Designing a minibinder against a phage-related protein from Pseudomonadota

Target sequence: MKKLQAKFYRTQGGIEPAREFLKELDPLDRKTVGADVATVEFGWPVGMPTCRPLGNGLWEVRSRISNGRIVRVIFCIADEAMVLLHGFVKKSQKTPKTDLDLAKSRKKEMEK

Starting binder sequence: MTEEKEEFLASLFDGYFGGEVNAPSDILRKVDSGSLDASKYTPEQIALIKELARELKARVERRIAEQR

All structures and changes in binding described here come from computation, and none has been measured.

What do the binder mutations F13R, F17L, L56G and R63K do to predicted binding? The starting design, our first baseline, has no reliably modelled position on the target, so its residues have no known partners. The mutations weaken predicted binding, and the pose remains uncertain. Losing bulky hydrophobic side chains in the first and third helices may remove useful packing surface, but no single mutation can be blamed. The baseline stays.

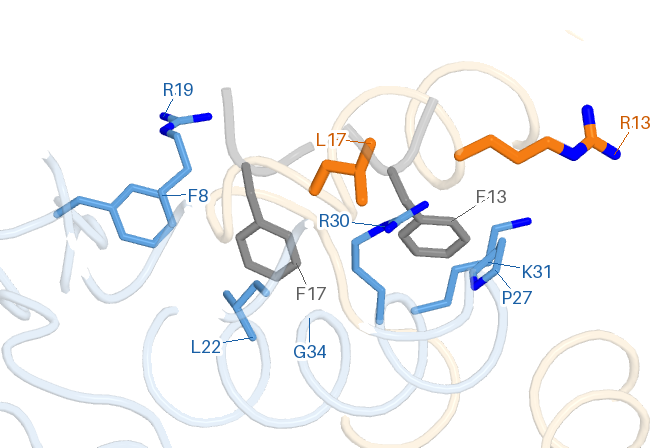
Binder mutations F17L and F13R with target residues including F8, P27, R30, K31 and G34, with old side chains gray, new ones orange and target residues blue. Each close-up shows one of several predicted models, with close polar atoms joined by dashes; the text goes by what most predictions agree on, which may be fewer bonds.

What is the expected affinity change for D14S with F17N, both in the binder's first helix and both without known partners? None to speak of. The pose is still unresolved, so this says little about what either position needs. Neither mutation is kept.

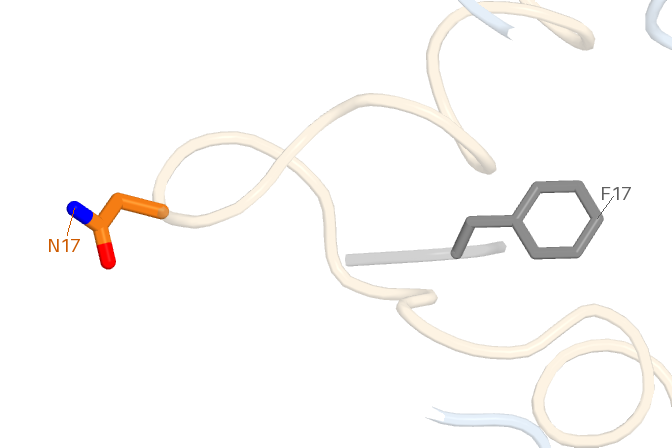
Binder mutation F17N, with no target residue near enough to draw.

Could F13D in the first helix and S25E in the second, again with no contacts to go by, cost the binder some grip? Yes, the predicted grip loosens. Trading an aromatic ring for a charge may hurt, but no dependable pose emerges to test that idea. The baseline stands.

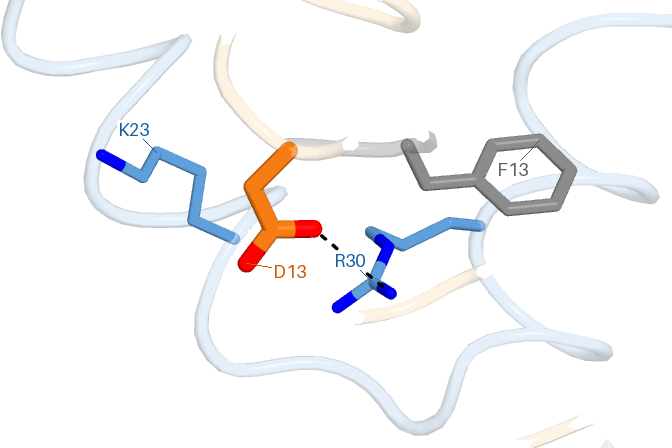
Binder mutation F13D with target K23 and R30.

What is the verdict on F13G and S25K, at the same unplaced positions? They are predicted to be detrimental, and the pose stays uncertain. Every design that replaces binder F13 has so far done worse, which hints that the ring matters, though it never changes alone. Both mutations are dropped.

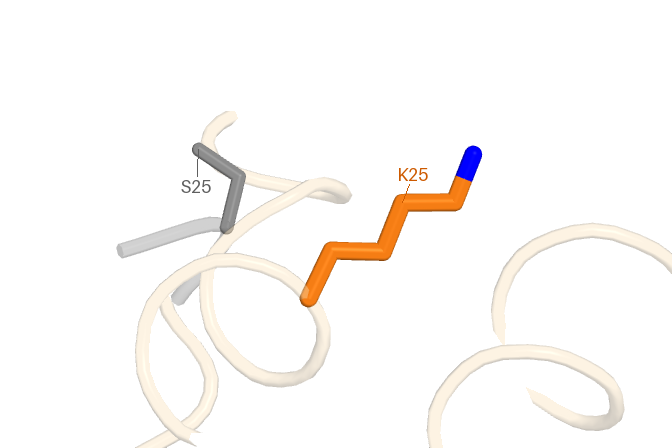
Binder mutation S25K, with no target residue within drawing range.

Does Y16M in the first helix, paired with R29S in the second, enhance binding? Neither original residue has an assignable contact. No, predicted binding is essentially unaltered. The binder still finds no definite place on the target, and the baseline is unchanged.

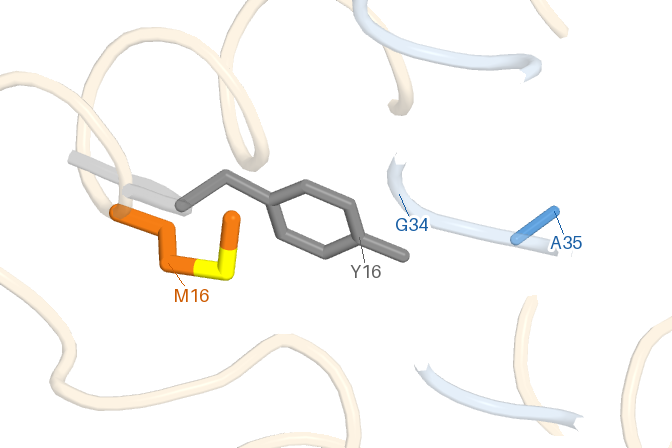
Binder mutation Y16M with target G34 and A35.

Now judge Y16M together with R63N in the third helix, where the old residues also lack known partners: does predicted binding drop? No, it climbs, and a credible pose appears. Binder N63 hydrogen-bonds to target D36 and T39 and rests against T39, while binder M16 makes no lasting contact. Since Y16M brought no gain alongside R29S, the short amide at 63 is the likelier cause, although it is not tested alone. This design becomes the baseline.

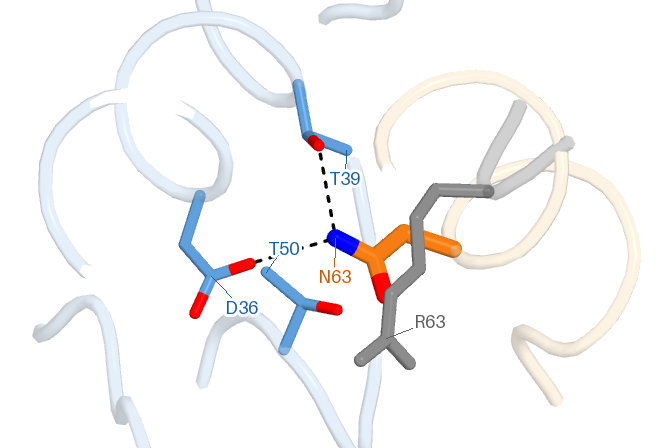
Binder mutation R63N with target D36, T39 and T50.

The next design combines A23S with N63R. Binder A23, in a loop, only grazes target Q5, A6 and E41, while N63 holds target D36 and T39. What does the pair do to predicted binding? It weakens it. Binder S23 hydrogen-bonds to target Q5 and E41 and packs against A6. Binder R63 forms a salt bridge with target D36 and still lies against T39, but asparagine's hydrogen bonds are gone, as is a backbone hydrogen bond between binder R68 and target M48. The long arginine may seat the end of the helix less well. The baseline keeps A23 and N63.

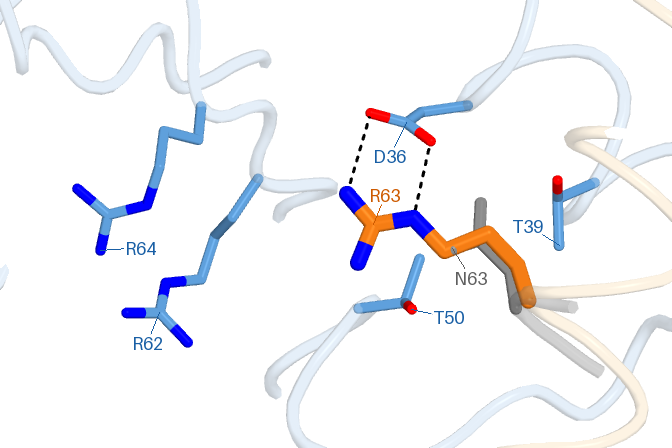
Binder mutation N63R with target D36, T39, T50, R62 and R64.

What affinity change is expected from E6I, N22G, A23S and L28V? In the baseline, binder E6 lies against target P27 and binder L28 against target F42. The binder's loop residues only brush the target, N22 at Q5, A6 and F8, and A23 at Q5, A6 and E41. The prediction is an increase. Binder S23 again hydrogen-bonds to target Q5 and E41, G22 has no persistent contact, and I6 only skims target P27. Binder V28 stays on target F42, where binder V60 now joins it. The added hydrogen bonds and packing may both help, and the result casts suspicion on N63R in the previous design. All four mutations enter the baseline.

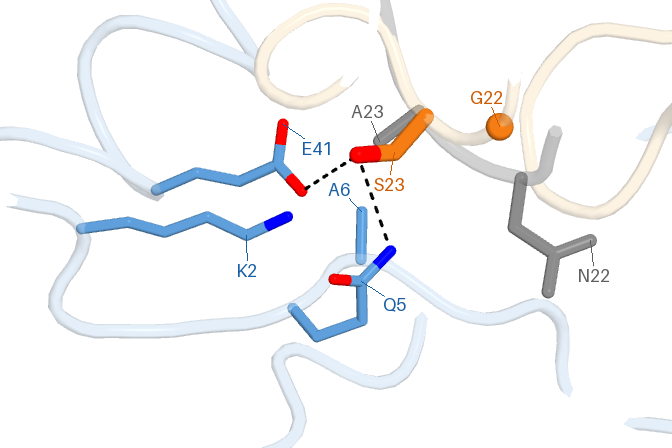
Binder mutations A23S and N22G with target K2, Q5, A6 and E41.

Could L52Y and N63V cost the binder some grip? In its third helix, L52 leans on target K31 and N63 hydrogen-bonds to target D36 and T39. Yes, the predicted grip loosens greatly, and the pose becomes uncertain. Valine's side chain cannot make those hydrogen bonds, and tyrosine may be too large for leucine's place. Either could be responsible, and neither is kept.

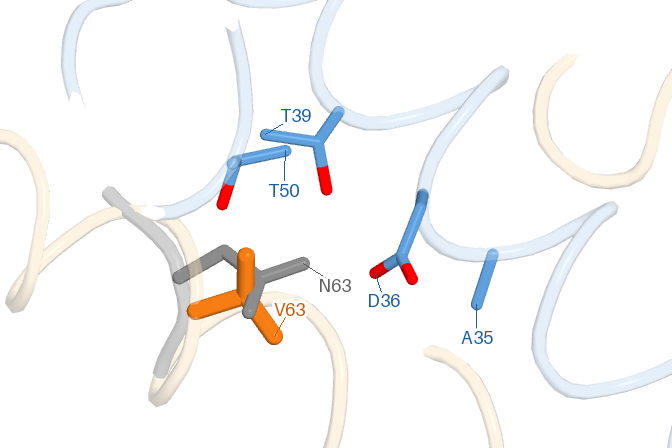
Binder mutation N63V, overlaid on the baseline pose, with target A35, D36, T39 and T50.

Consider S25N and V28W in the second helix. Binder S25 hydrogen-bonds to target K2 and E41, reaching E41 through a backbone bond too, and nestles against E41 and F42. Binder V28 also touches target F42. What is the verdict? The pair is predicted to be severely detrimental, leaving no reliable pose. Both side chains grow where the helix lies close to the target, so crowding is a plausible cause. The baseline stays.

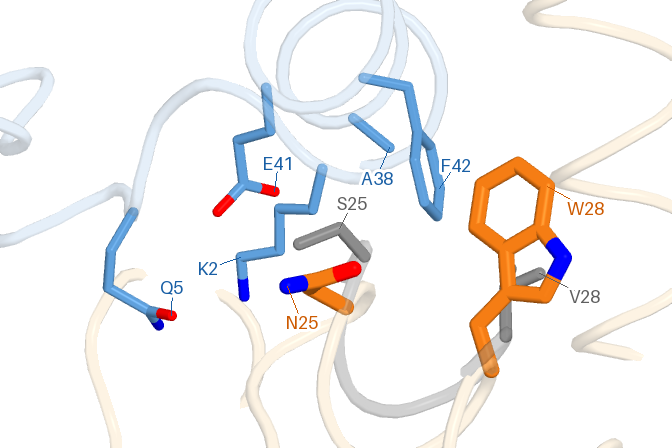
Binder mutations S25N and V28W, overlaid on the baseline pose, with target K2, Q5, A38, E41 and F42.

Does a design with D14P, S25A, R59F and Q67E enhance binding? Binder D14 has a salt bridge with target R30 and a backbone hydrogen bond to R19, and binder S25 bonds to target K2 and E41. Binder R59 pairs with target D36 and packs against A35, while binder Q67 hydrogen-bonds to the backbone of target G47. No, predicted binding falls sharply and the model cannot place the binder. Charge pairs and a hydroxyl disappear together, and proline may distort the first helix, so the loss cannot be pinned on one mutation. None is carried forward.

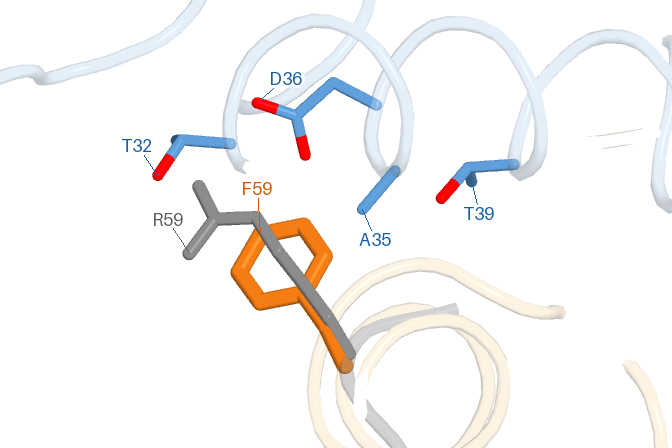
Binder mutation R59F, overlaid on the baseline pose, with target T32, A35, D36 and T39.

Judge A10W, F13M, S25L and I64T: does predicted binding drop? Binder A10 sits against target P27, binder F13 against target P27, R30 and K31, and binder S25 against target E41 and F42. Binder I64 has only glancing contact with target T39 and G43. Yes, it drops steeply, and no trustworthy pose remains. Tryptophan and leucine may overfill spaces suited to small residues, while leucine lacks serine's hydroxyl and methionine lacks phenylalanine's flat ring. The baseline holds.

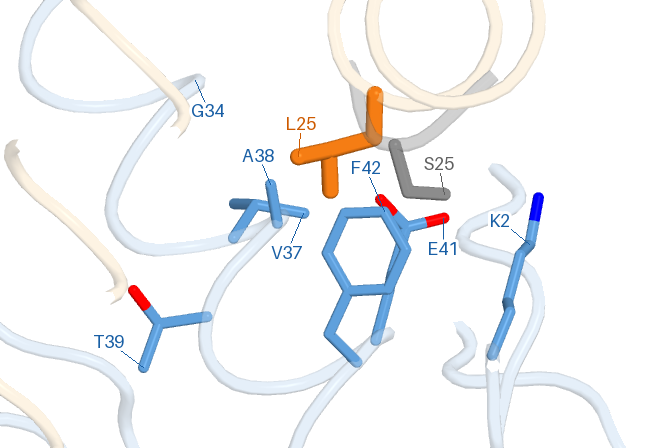
Binder mutation S25L, overlaid on the baseline pose, with target residues including K2, A38, E41 and F42.

What do G18S and P24M do to predicted binding? Binder G18, in the first helix, has no stable contact, and binder P24, in the second, rests on target G34. They strengthen it greatly, and the pose shifts. Binder S18 packs against target F8, while binder M24 lies across target A38 and F42 and makes a backbone hydrogen bond to E41. Methionine offers a long hydrophobic side chain and a backbone NH that proline lacks, which may suit this patch, though the two mutations share the credit.

The shift also brings binder M1 against target K31 and binder I6 against target P27 and L28. Binder F13 and D14 both leave target R30, and binder S25 loses its hydrogen bond to target K2. This design is the new baseline.

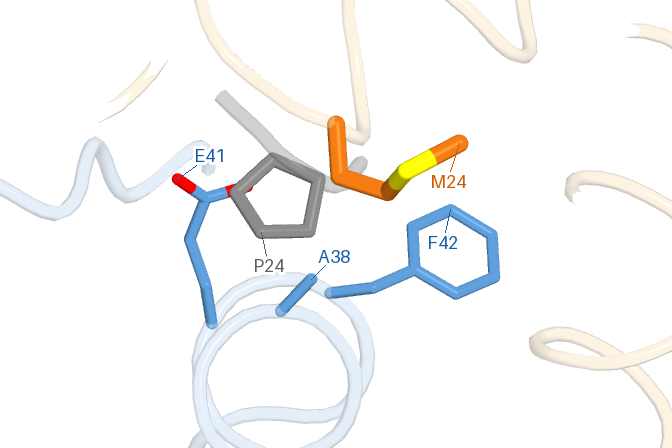
Binder mutation P24M with target A38, E41 and F42.

Binder M1 now touches target K31, and binder R29 sits near the like charge of target K3. What is the expected affinity change for M1H with R29D? A large decrease. Binder D29 does form a salt bridge with target K3, but H1 has no consistent contact. Binder N63 and Q67 gain packing against target G47, while binder A10, V60 and N63 lose it with target P27, F42 and M48, respectively. The lost packing apparently outweighs the new charge pair, and both mutations are discarded.

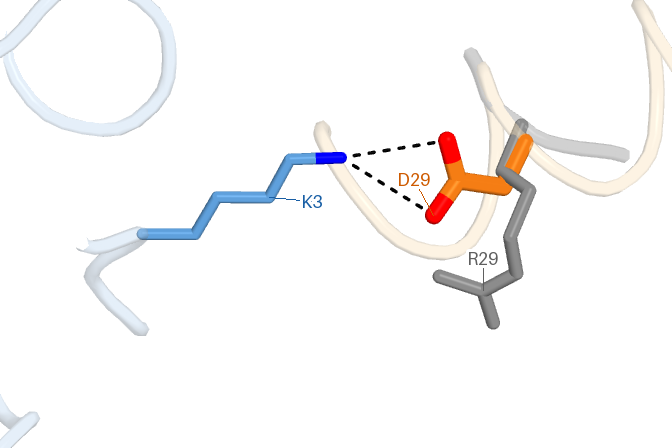
Binder mutation R29D with target K3.

Could S23L and R59N cost some grip, given that binder S23 rests on target Q5 and binder R59 forms a salt bridge with target D36? Yes, the predicted grip is far looser. Binder L23 touches target K3 and Q5, and binder N59 packs against and hydrogen-bonds to target T39. Binder L56 gains target T39, and binder N63 trades target M48 and P49 for V46, while binder A10 leaves target P27. Losing the salt bridge may let the third helix slip, though the larger loop residue could also contribute. The baseline stays.

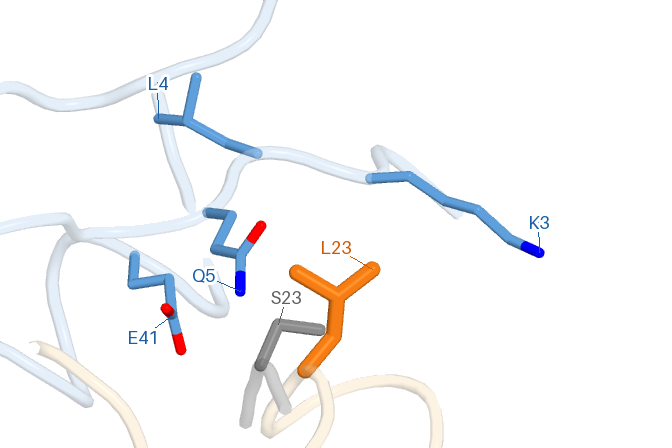
Binder mutation S23L with target K3, L4, Q5 and E41.

What is the verdict on S18I and L56R, where binder S18 touches target F8 and binder L56 touches target A38? They are predicted to be strongly detrimental, and the pose is no longer reliable. Arginine probably puts a charge into a nonpolar contact, and branched isoleucine may not fit where serine does. Neither is retained.

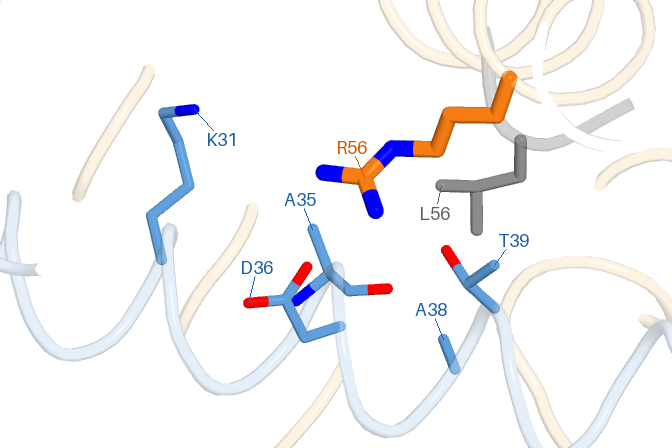
Binder mutation L56R, overlaid on the baseline pose, with target K31, A35, D36, A38 and T39.

Do F13W and K57R enhance binding? Binder F13 now lies along target K31, G34, A35 and A38, and binder K57 lies against target F42. No, they reduce predicted binding substantially. Binder W13 keeps the same neighbors and adds a hydrogen bond to the backbone of target K31, but binder R57 makes no sustained contact. Binder D14 loses its salt bridge with target R19, and binder M24 loses both its backbone bond to target E41 and its packing against F42. The larger ring may nudge the binder out of place, or arginine may fail to replace lysine's packing. Both are rejected.

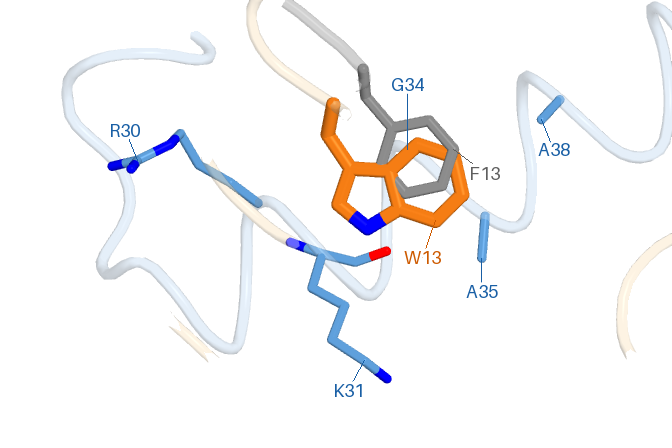
Binder mutation F13W with target R30, K31, G34, A35 and A38.

The best design overall is the baseline established by G18S and P24M, which also carries E6I, Y16M, N22G, A23S, L28V and R63N. It has a confidently modelled interface and is predicted to bind far better than the start.

Its sequence: MTEEKIEFLASLFDGMFSGEVGSMSDIVRKVDSGSLDASKYTPEQIALIKELARELKARVERNIAEQR

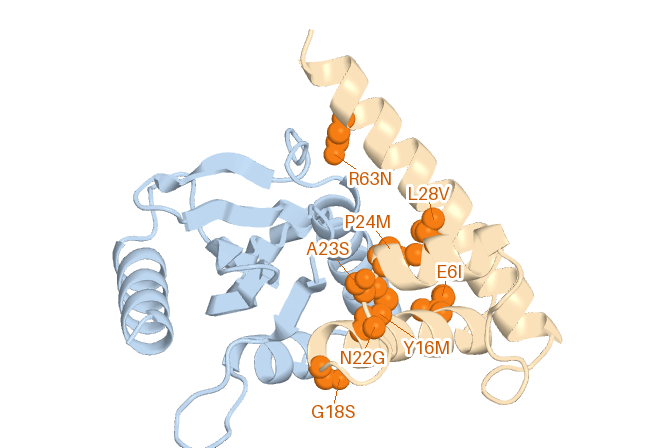
The whole final complex, with the target pale blue, the binder pale orange and side chains that differ from the start as orange spheres.

The predictions favor a binder that covers the target's helical surface from P27 to G43 with well-fitted, mostly nonpolar side chains. Binder I6 and small A10 meet target P27. Phenylalanine at binder 13 lies over the small target residues G34, A35 and A38, with binder M24 and L56 also on A38. Binder F17 packs against target A6, F8, G34, V37 and L84 and bonds backbone to backbone with F8, which binder S18 also touches. Target F42 is surrounded by binder M24, S25, V28, K57 and V60.

Around this core, the models favor an acid at binder 14 facing target R19, arginine at binder 59 facing target D36, and asparagine at binder 63. In the final pose that asparagine hydrogen-bonds to target T50 and the G47 backbone and packs against M48 and P49.

The predictions argue against replacing binder F13 or S25, adding bulk at binder 10, 18, 23 or 28, putting a charge at binder 56, or gaining a salt bridge at the expense of packing. Because every design changes several residues, these are tendencies rather than isolated effects.